The target is a CBS domain-containing protein from Bacillota.

Target sequence: MNVAFFLTPKSEVITLEKKFTVGQALEVMKQHKYTSLPVLDEKGRYVDTLSEGDILWHLKDHCNYSIEIIEQQSLRKIKRHYNINAISIGSSIDSIIDMASTQAYVPVVDDQNIFIGIIKRSDIIHYCMTRINNKEATMIS

Starting nanobody, numbered sequentially along the chain: EVQLVESGGGLVQAGESLRLSCAASGSTDKFTYMGWYRQPPGKQREGVAAIIDDEDIVYAESVKGRFAISKANAKNTVYLQMNSLRPEDTAVYYCKVSNRKGSYWGQGTQVTVSS

Here is the predicted structure of the unmutated complex.
């Protein structure tokens, strides 16, 4: 079954812009209580994922800077500790089941790398449980 | 609050066409996902076609080229045009719509294709 049938559309996903400062990214994360978010460029293409942990380790590595200086820095300055790659909208849901064990979500793009949305771990798990249980049990929700 | 009214199902012969309709009401939030699913006899529910953010259209491989999904912007209505119907298209067809508040399912409409 195609991943599109499990999608959370981009209009419902909080994202960061590539040109944001660290301060802007922190404010979005705080306001929405997210620990990691997709980063998009100005054309809506998927760049990568930024986590609070990435920012935390940047702060630790630059503890001689004030927080005000760090907050003015570009997101390009922040090393990513995990590579979260997008998948194609044409992919099968079965091909990404193992990603639920390591990722909170899977970014989805078109053939031009335009961000379409995400597949949440919970939706992958629910699909797997429904497939295992012929009675369509709902206990996992 | 959100109510879905599905219509257009029935009994047809192989090679004929049907058009399903699903009208959504009871929400002021924009629906960002509108799609059709089906449950064949004795099988699990499967995706058929979807419109995502009014931008992207996806079809199951088994219906590509035969089915067409569309929507009427002013009516919150999604359609499924089903052409060249086959006995294996026999199923209960469900519409699903989603907005910021959640996902909503129709009650289902039976489509039966006799050979």
């Amino acid at each position: 079954m195609n991943v599109a049938f499990f999608l959370t559309p981009k209009s419902e996903v909080i994202t960061l812009e590539k040109k944001f400062t660290v301060g802007q990214a922190l404010e979005v994360m705080k306001q929405h209580k997210y620990t990691s978010l997709p980063v998009l460029d100005e054309k809506g293409r998927y760049v990568d994922t930024l986590s609070e942990g990435d920012i935390l380790w940047h702060l630790k590595d630059h503890c001689n800077y004030s927080i005000e200086i760090i907050e003015q820095q570009s997101l390009r300055k922040i090393k990513r500790h995990y590579n979260i790659n997008a998948i194609s909208i044409g992919s099968s849901i079965d091909s990404i089941i193992d990603m639920a064990s390591t990722q909170a979500y899977v970014p989805v793009v078109d053939d031009q790398n335009i961000f379409i949305g995400i597949i949440k771990r919970s939706d992958i798990i629910h699909y797997c449980m429904t497939r295992i249980n012929n009675k369509e049990a709902t206990m996992i929700s | 609050e959100v109510q879905l009214v599905e219509s257009g199902g029935g009994l047809v012969q192989a090679g004929e066409s049907l058009r399903l309709s699903c009208a959504a009401s009871g929400s002021t939030d924009k629906f960002t996902y509108m799609g059709w699913y089906r449950q064949p006899p004795g099988k699990q529910r499967e995706g058929v076609a979807a419109i995502i953010d009014d931008e992207d259209i996806v079809y199951a491989e088994s219906v590509k080229g035969r089915f067409a999904i569309s929507k009427a912007n002013a009516k919150n209505t999604v359609y499924l045009q089903m052409n060249s119907l086959r006995p294996e298209d026999t199923a209960v067809y469900y519409c699903k719509v989603s907005n910021r508040k959640g996902s909503y399912w129709g009650q289902g409409t039976q489509v039966t294709v006799s050979s």

All structures and outcomes here are computed predictions about the binding interface, not measurements.

## Trial 1: Y33L

Is any binding penalty predicted from Y33L?

Yes, a large one. The binder's Tyr33, in CDR1, only grazes the target's Ala4, Phe5 and Pro9. Leucine packs against Pro9, and the binder's Val58 picks up the target's Ile89. These contacts do not explain the loss, though a flat ring with a polar group may suit this spot better than a branched hydrocarbon. The starting design remains the running best.

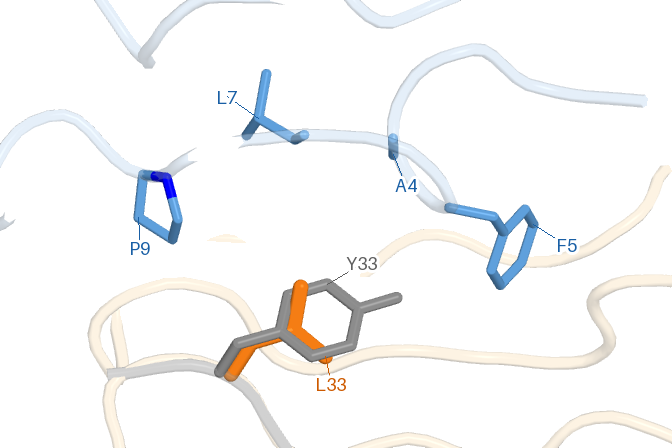
Y33L beside the target's Ala4, Phe5, Leu7 and Pro9, with the old side chain in gray, the new one in orange and target residues in blue. Here and below, any dashes link polar atoms that lie close in one sampled model; some don't hold up in repeat predictions, and the text doesn't count them.

## Trial 2: E55V

Say we engineer E55V into the binder. Is the prediction a gain, a loss or no real change in binding?

No real change. The binder's Glu55, in CDR2, forms a salt bridge with the target's Lys10, whereas valine makes no lasting contact. The bridge seems to be worth little, as is common for charge pairs exposed to water. The mutation is not kept.

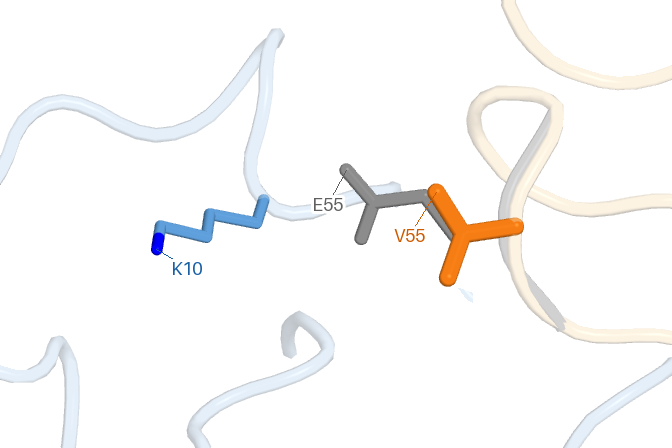
E55V near the target's Lys10.

## Trial 3: Y33H and E55T

Is binding expected to get worse or better with Y33H and E55T together?

Most likely neither. The binder's His33 hydrogen-bonds to the backbone of the target's Ala4 and packs against Phe5, Leu7 and Pro9, a closer fit than tyrosine's. The binder's Ile52 also reaches the target's Ala4, while Thr55 gives up the salt bridge to the target's Lys10. A polar ring appears acceptable at position 33, but the added contacts bring the pair no net advantage. Neither mutation is kept.

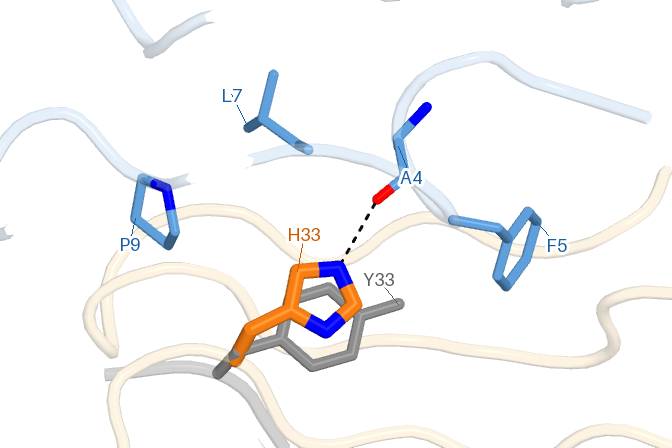
Y33H with the target's Ala4, Phe5, Leu7 and Pro9.

## Trial 4: I52D

Does I52D carry a predicted binding penalty?

Yes, a heavy one. The binder's Ile52, in CDR2, rests on the target's Leu7 and Pro9, two nonpolar loop residues. With aspartate there, the binder cannot be placed reliably on the target. The likely cause is that a carboxylate must shed water to sit on this patch and finds no partner in return. Ile52 stays.

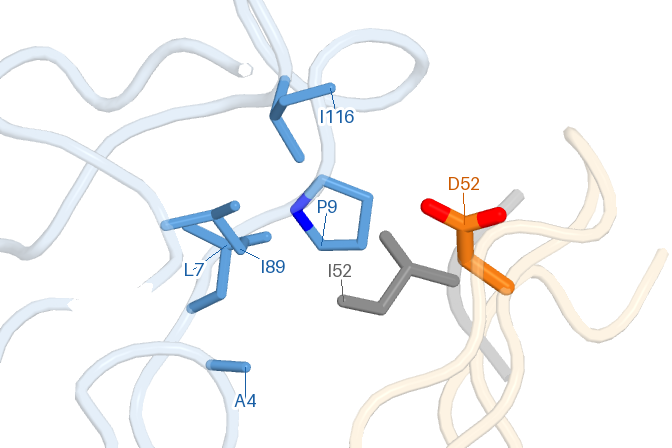
I52D, laid onto the earlier design's pose, near the target's Ala4, Leu7, Pro9, Ile89 and Ile116.

## Trial 5: T32L and V58H

Say we introduce T32L and V58H. Does modelled binding rise, fall or hold steady?

It falls sharply. In the running best, the binder's Thr32 in CDR1 packs against the target's Pro9 and Glu12 and hydrogen-bonds to Glu12. The binder's Val58 in CDR2 lies against the target's Ala4. The variant yields no trustworthy binding arrangement. Both replacements are larger, so crowding is plausible, but neither can be singled out. Both are dropped.

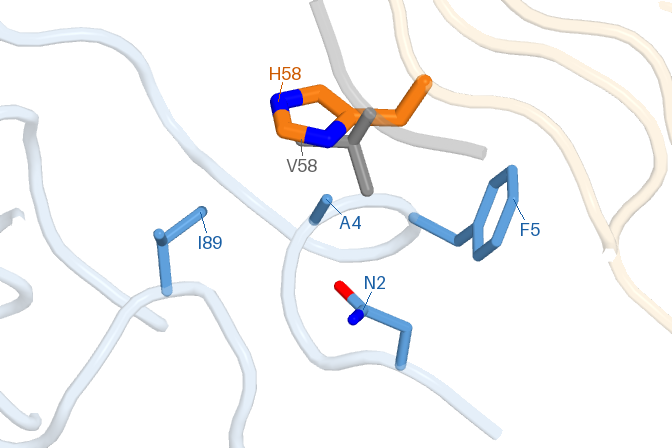
V58H with the target's Asn2, Ala4, Phe5 and Ile89.

## Trial 6: N99W

Can you tell whether predicted binding gets worse or better with N99W?

Worse, most likely. The binder's Asn99, in CDR3, just brushes the target's Glu12. Trp99 hydrogen-bonds to the target's Ser11, but through its backbone, which needs no indole ring. The binder's Thr32 switches from the target's Glu12 to Ser11, its Tyr33 gains a hydrogen bond to the target's Ala4 backbone, and its Ala50 loses the target's Phe5. The bulky ring seems to shift the binder into a poorer fit, and Asn99 stays.

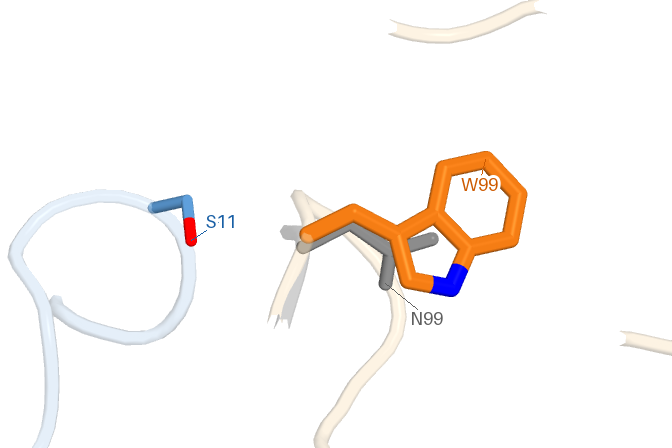
N99W near the target's Ser11, with the old binder laid onto the new pose.

## Trial 7: A50S and R100Y

Is any binding penalty expected from A50S with R100Y?

Yes, a large one. The binder's position 50, in CDR2, packs against the target's Phe5 as either alanine or serine. Its position 100, in CDR3, skims the target's Glu12 as either arginine or tyrosine. The contacts therefore leave the result unexplained. Burying a hydroxyl against a phenyl ring could be costly, but the tyrosine may also be responsible. Neither mutation is carried forward.

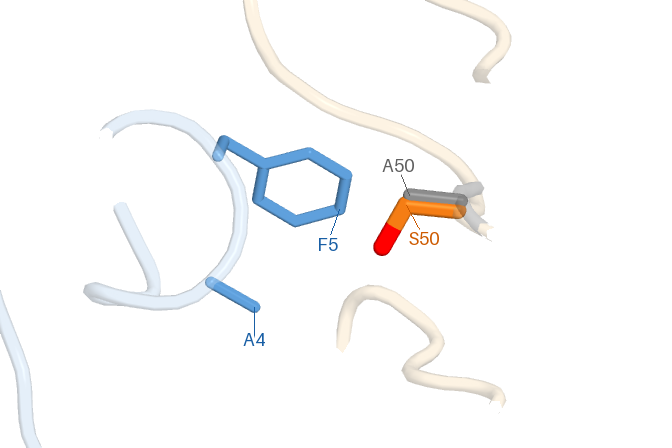
A50S beside the target's Ala4 and Phe5.

## Trial 8: D53W

Suppose we build in D53W. Is the computed effect on binding a gain, a loss or no real change?

A large loss. The binder's Asp53, in CDR2, hydrogen-bonds to the backbone of the target's Lys10 and Ser11, and also to the Ser11 side chain. A carboxylate is well suited to accepting such bonds from backbone NH groups and a hydroxyl. Tryptophan cannot do this and is much bulkier, which probably explains why the complex no longer has a dependable pose. The mutation is discarded.

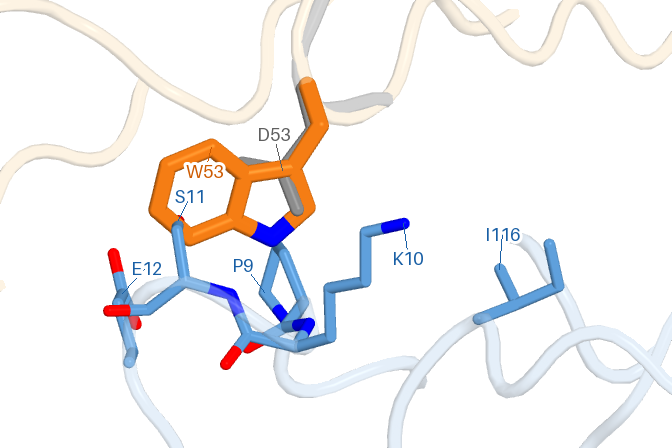
D53W, laid onto the earlier design's pose, with the target's Pro9, Lys10, Ser11, Glu12 and Ile116.

## Trial 9: D53Y

Would binding be predicted to worsen or improve with D53Y?

It would most likely be far worse. The binder's Tyr53 packs on the target's Ile116, giving up the hydrogen bonds to Lys10 and Ser11. In the shifted complex, the binder's Ile52 and Asn99 gain contacts with the target's Ile89 and Ser11, respectively. However, the binder's Thr32 loses the target's Glu12, its Ala50 loses the target's Phe5, and its Glu55 comes close to the target's like-charged Asp110. Aromatic packing apparently cannot replace the polar anchor, and the starting design is still the running best.

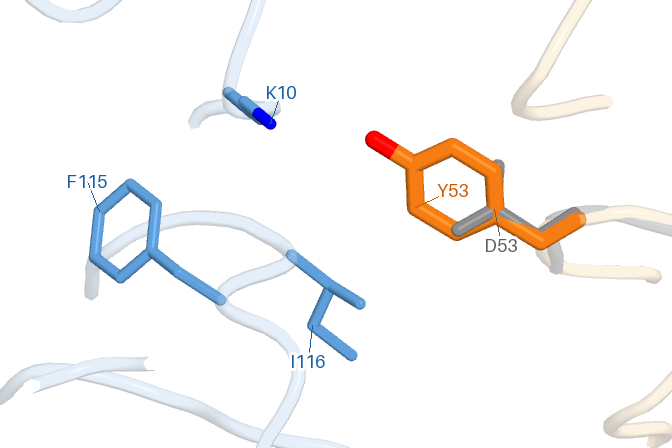
D53Y near the target's Lys10, Phe115 and Ile116, with the old binder laid onto the new pose.

## Trial 10: D53E

Is there any predicted binding penalty from D53E?

None; it's a bonus. The binder's Glu53 keeps aspartate's hydrogen bonds to the target's Lys10 and Ser11 and adds packing against Pro9 and Ser11. The binder's Ser98 and the backbone of its Asn99 now hydrogen-bond to the target's Glu12, although the binder's Thr32 stops packing there. One extra methylene seems to preserve the anchor while letting CDR3 settle against the target. This variant becomes the running best.

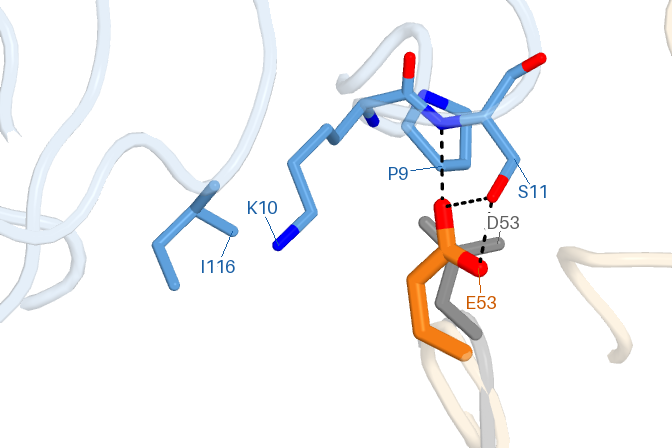
D53E with the target's Pro9, Lys10, Ser11 and Ile116.

## Trial 11: A50D and V58I

Say we add A50D and V58I to the running best. Should we expect a gain, a loss or no real change in binding?

A severe loss. Beforehand, the binder's Ala50 touches the target's Phe5, and its Val58 packs on the target's Asn2, Ala4 and Phe5. Afterward, no convincing complex emerges. A charge pressed against Phe5 is the more obvious suspect, but isoleucine's extra bulk is not tested separately. Both mutations are dropped.

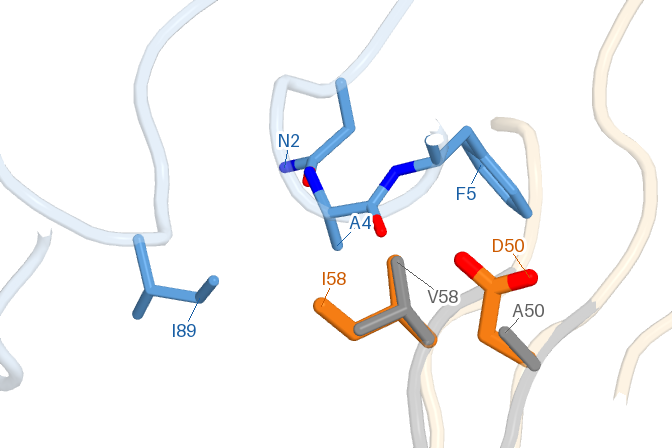
V58I and A50D, laid onto the earlier design's pose, near the target's Asn2, Ala4, Phe5 and Ile89.

## Trial 12: I52F and Y59W

Does modelled binding get worse or better with I52F and Y59W?

Much worse, most likely. In CDR2 of the running best, Ile52 packs on the target's Leu7 and Pro9, while Tyr59 makes only glancing contact with the target's Phe5. With both enlarged, the binder's placement becomes uncertain. The nonpolar patch may lack room for more bulk, though either mutation could be the cause. Neither is kept.

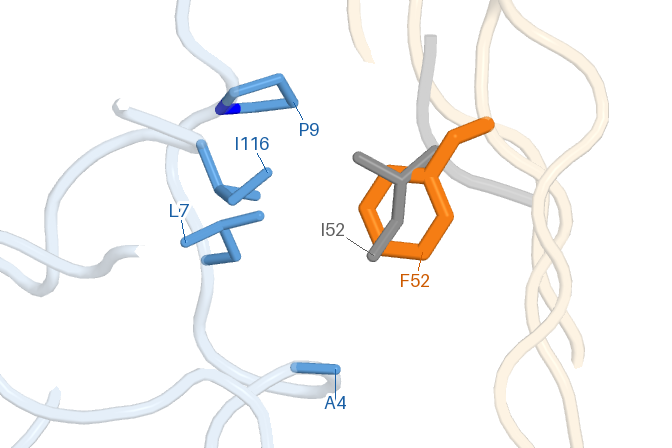
I52F, laid onto the earlier design's pose, with the target's Ala4, Leu7, Pro9 and Ile116.

## Trial 13: Y33L with Glu53 in place

Is a binding penalty predicted from Y33L now that the binder carries Glu53?

Yes, again a large one. The binder's position 33 packs against the target's Pro9 as either tyrosine or leucine, and in the variant the binder's Thr32 does too. The contacts offer no explanation. A loss in two backgrounds, set beside the tolerated histidine, suggests that a polar ring matters here, perhaps for the shape of the binding face. Tyr33 stays.

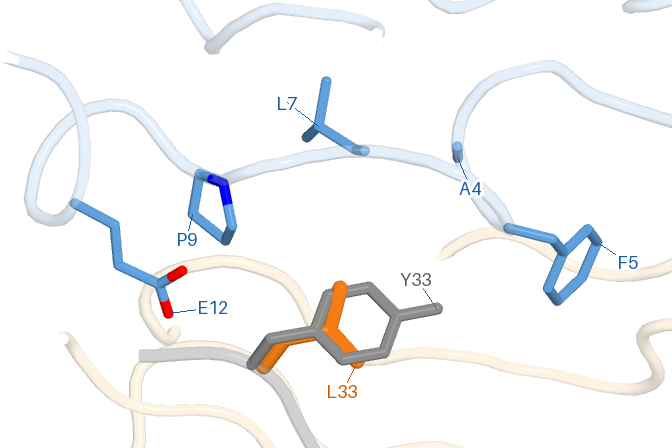
Y33L with the target's Ala4, Phe5, Leu7, Pro9 and Glu12.

## Trial 14: T32G and D56Y

Say we engineer in T32G and D56Y. Is that a predicted gain, a loss or no real change in binding?

A gain. The binder's Asp56, in CDR2, hardly reaches the target's Ile116. Tyr56 packs on that strand residue and on the target's Asp110, and hydrogen-bonds to Asp110. Tyrosine plausibly suits this mixed surface, offering a ring to the hydrocarbon and a hydroxyl to the acid.

Meanwhile, the binder's Gly32 gives up threonine's hydrogen bond to the target's Glu12 and only brushes Pro9 and Ser11, and the binder's Ile52 loses the target's Pro9. The new contacts point toward Tyr56, but the credit cannot be divided. Both mutations join D53E in the running best.

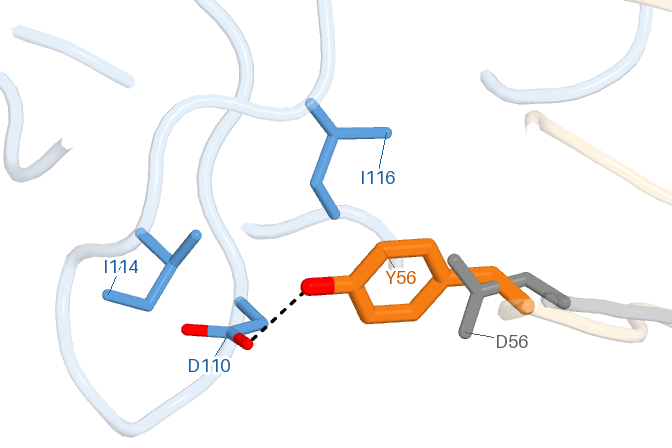
D56Y with the target's Asp110, Ile114 and Ile116.

## Trial 15: R100I

Can you tell whether binding is expected to get worse or better with R100I?

Most likely neither. The binder's Arg100 lies at the fringe of the target's Ser11 and Glu12 without forming a salt bridge. Isoleucine packs against Glu12, but a hydrocarbon probably gains little from a charged neighbor. The running best keeps Arg100.

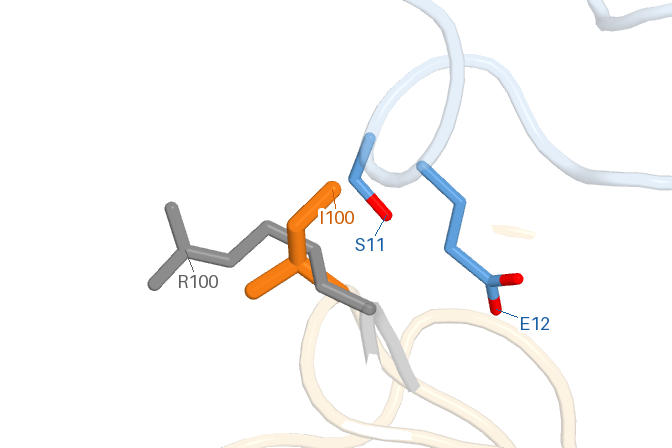
R100I near the target's Ser11 and Glu12.

## Trial 16: S98Y

Does S98Y bring any predicted binding penalty?

Yes, a penalty. The binder's Ser98, in CDR3, hydrogen-bonds to the target's Glu12. Tyrosine instead hydrogen-bonds to the target's Thr8 and packs on Thr8, Pro9 and Glu12. The backbone hydrogen bond to Glu12 also passes from the binder's Asn99 to its Arg100. The ring touches more of the target but seems to displace a better polar arrangement, so Ser98 stays.

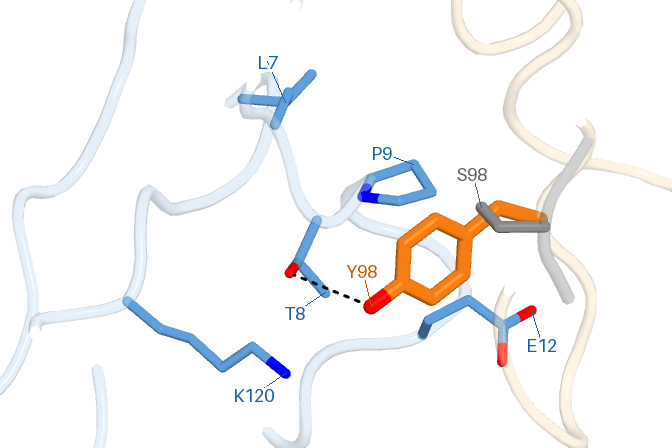
S98Y with the target's Leu7, Thr8, Pro9, Glu12 and Lys120.

## What this target wants

The best design overall comes from trial 14 and carries T32G, D53E and D56Y. It is predicted to bind far better than the starting nanobody, with a confidently modelled interface.

Final sequence: EVQLVESGGGLVQAGESLRLSCAASGSTDKFGYMGWYRQPPGKQREGVAAIIEDEYIVYAESVKGRFAISKANAKNTVYLQMNSLRPEDTAVYYCKVSNRKGSYWGQGTQVTVSS

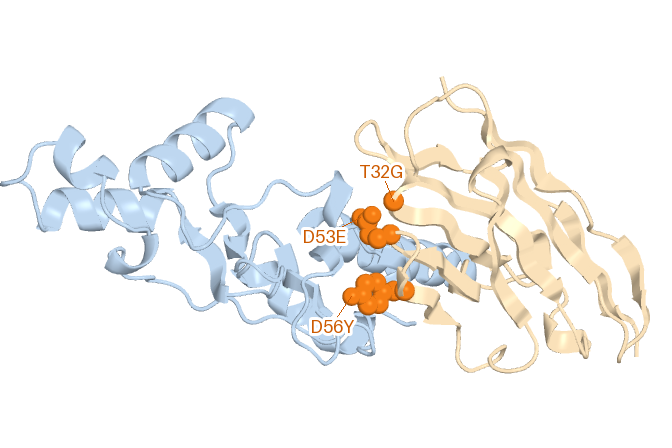
The whole final complex, with the target in pale blue, the binder in pale orange and the side chains that differ from the start as orange spheres.

The predictions favor a close, largely nonpolar fit over the target's Ala4, Phe5, Leu7 and Pro9, supplied by the binder's Ala50, Ile52 and Val58. The binder's Tyr33 and framework Tyr37 add packing and hydrogen bonds to the target's backbone there. Position 33 appears to need a polar ring, either tyrosine or histidine. Tyr37 is never varied, nor is the binder's Gln44, which rests on the target's helical Thr130, Arg131 and Asn134.

Beside that patch, the predictions favor a carboxylate at binder position 53, preferably glutamate, to hold the target's Lys10 and Ser11. A small hydroxyl at binder position 98 and the backbone at 99 engage the target's Glu12. Tyrosine at binder position 56, tested only with glycine at 32, extends the interface to the target's Asp110 and Ile116. Binder position 55 can lose its salt bridge, and position 100 accepts isoleucine.

The predictions disfavor leucine at binder position 33, aspartate at 52, and large aromatics at 53, 98 or 99. Larger or more polar side chains at 50, 52 and 58 also look risky, though most of that evidence comes from paired mutations. Extra contacts tend to be favored only when the existing hydrogen-bond anchor and nonpolar fit survive.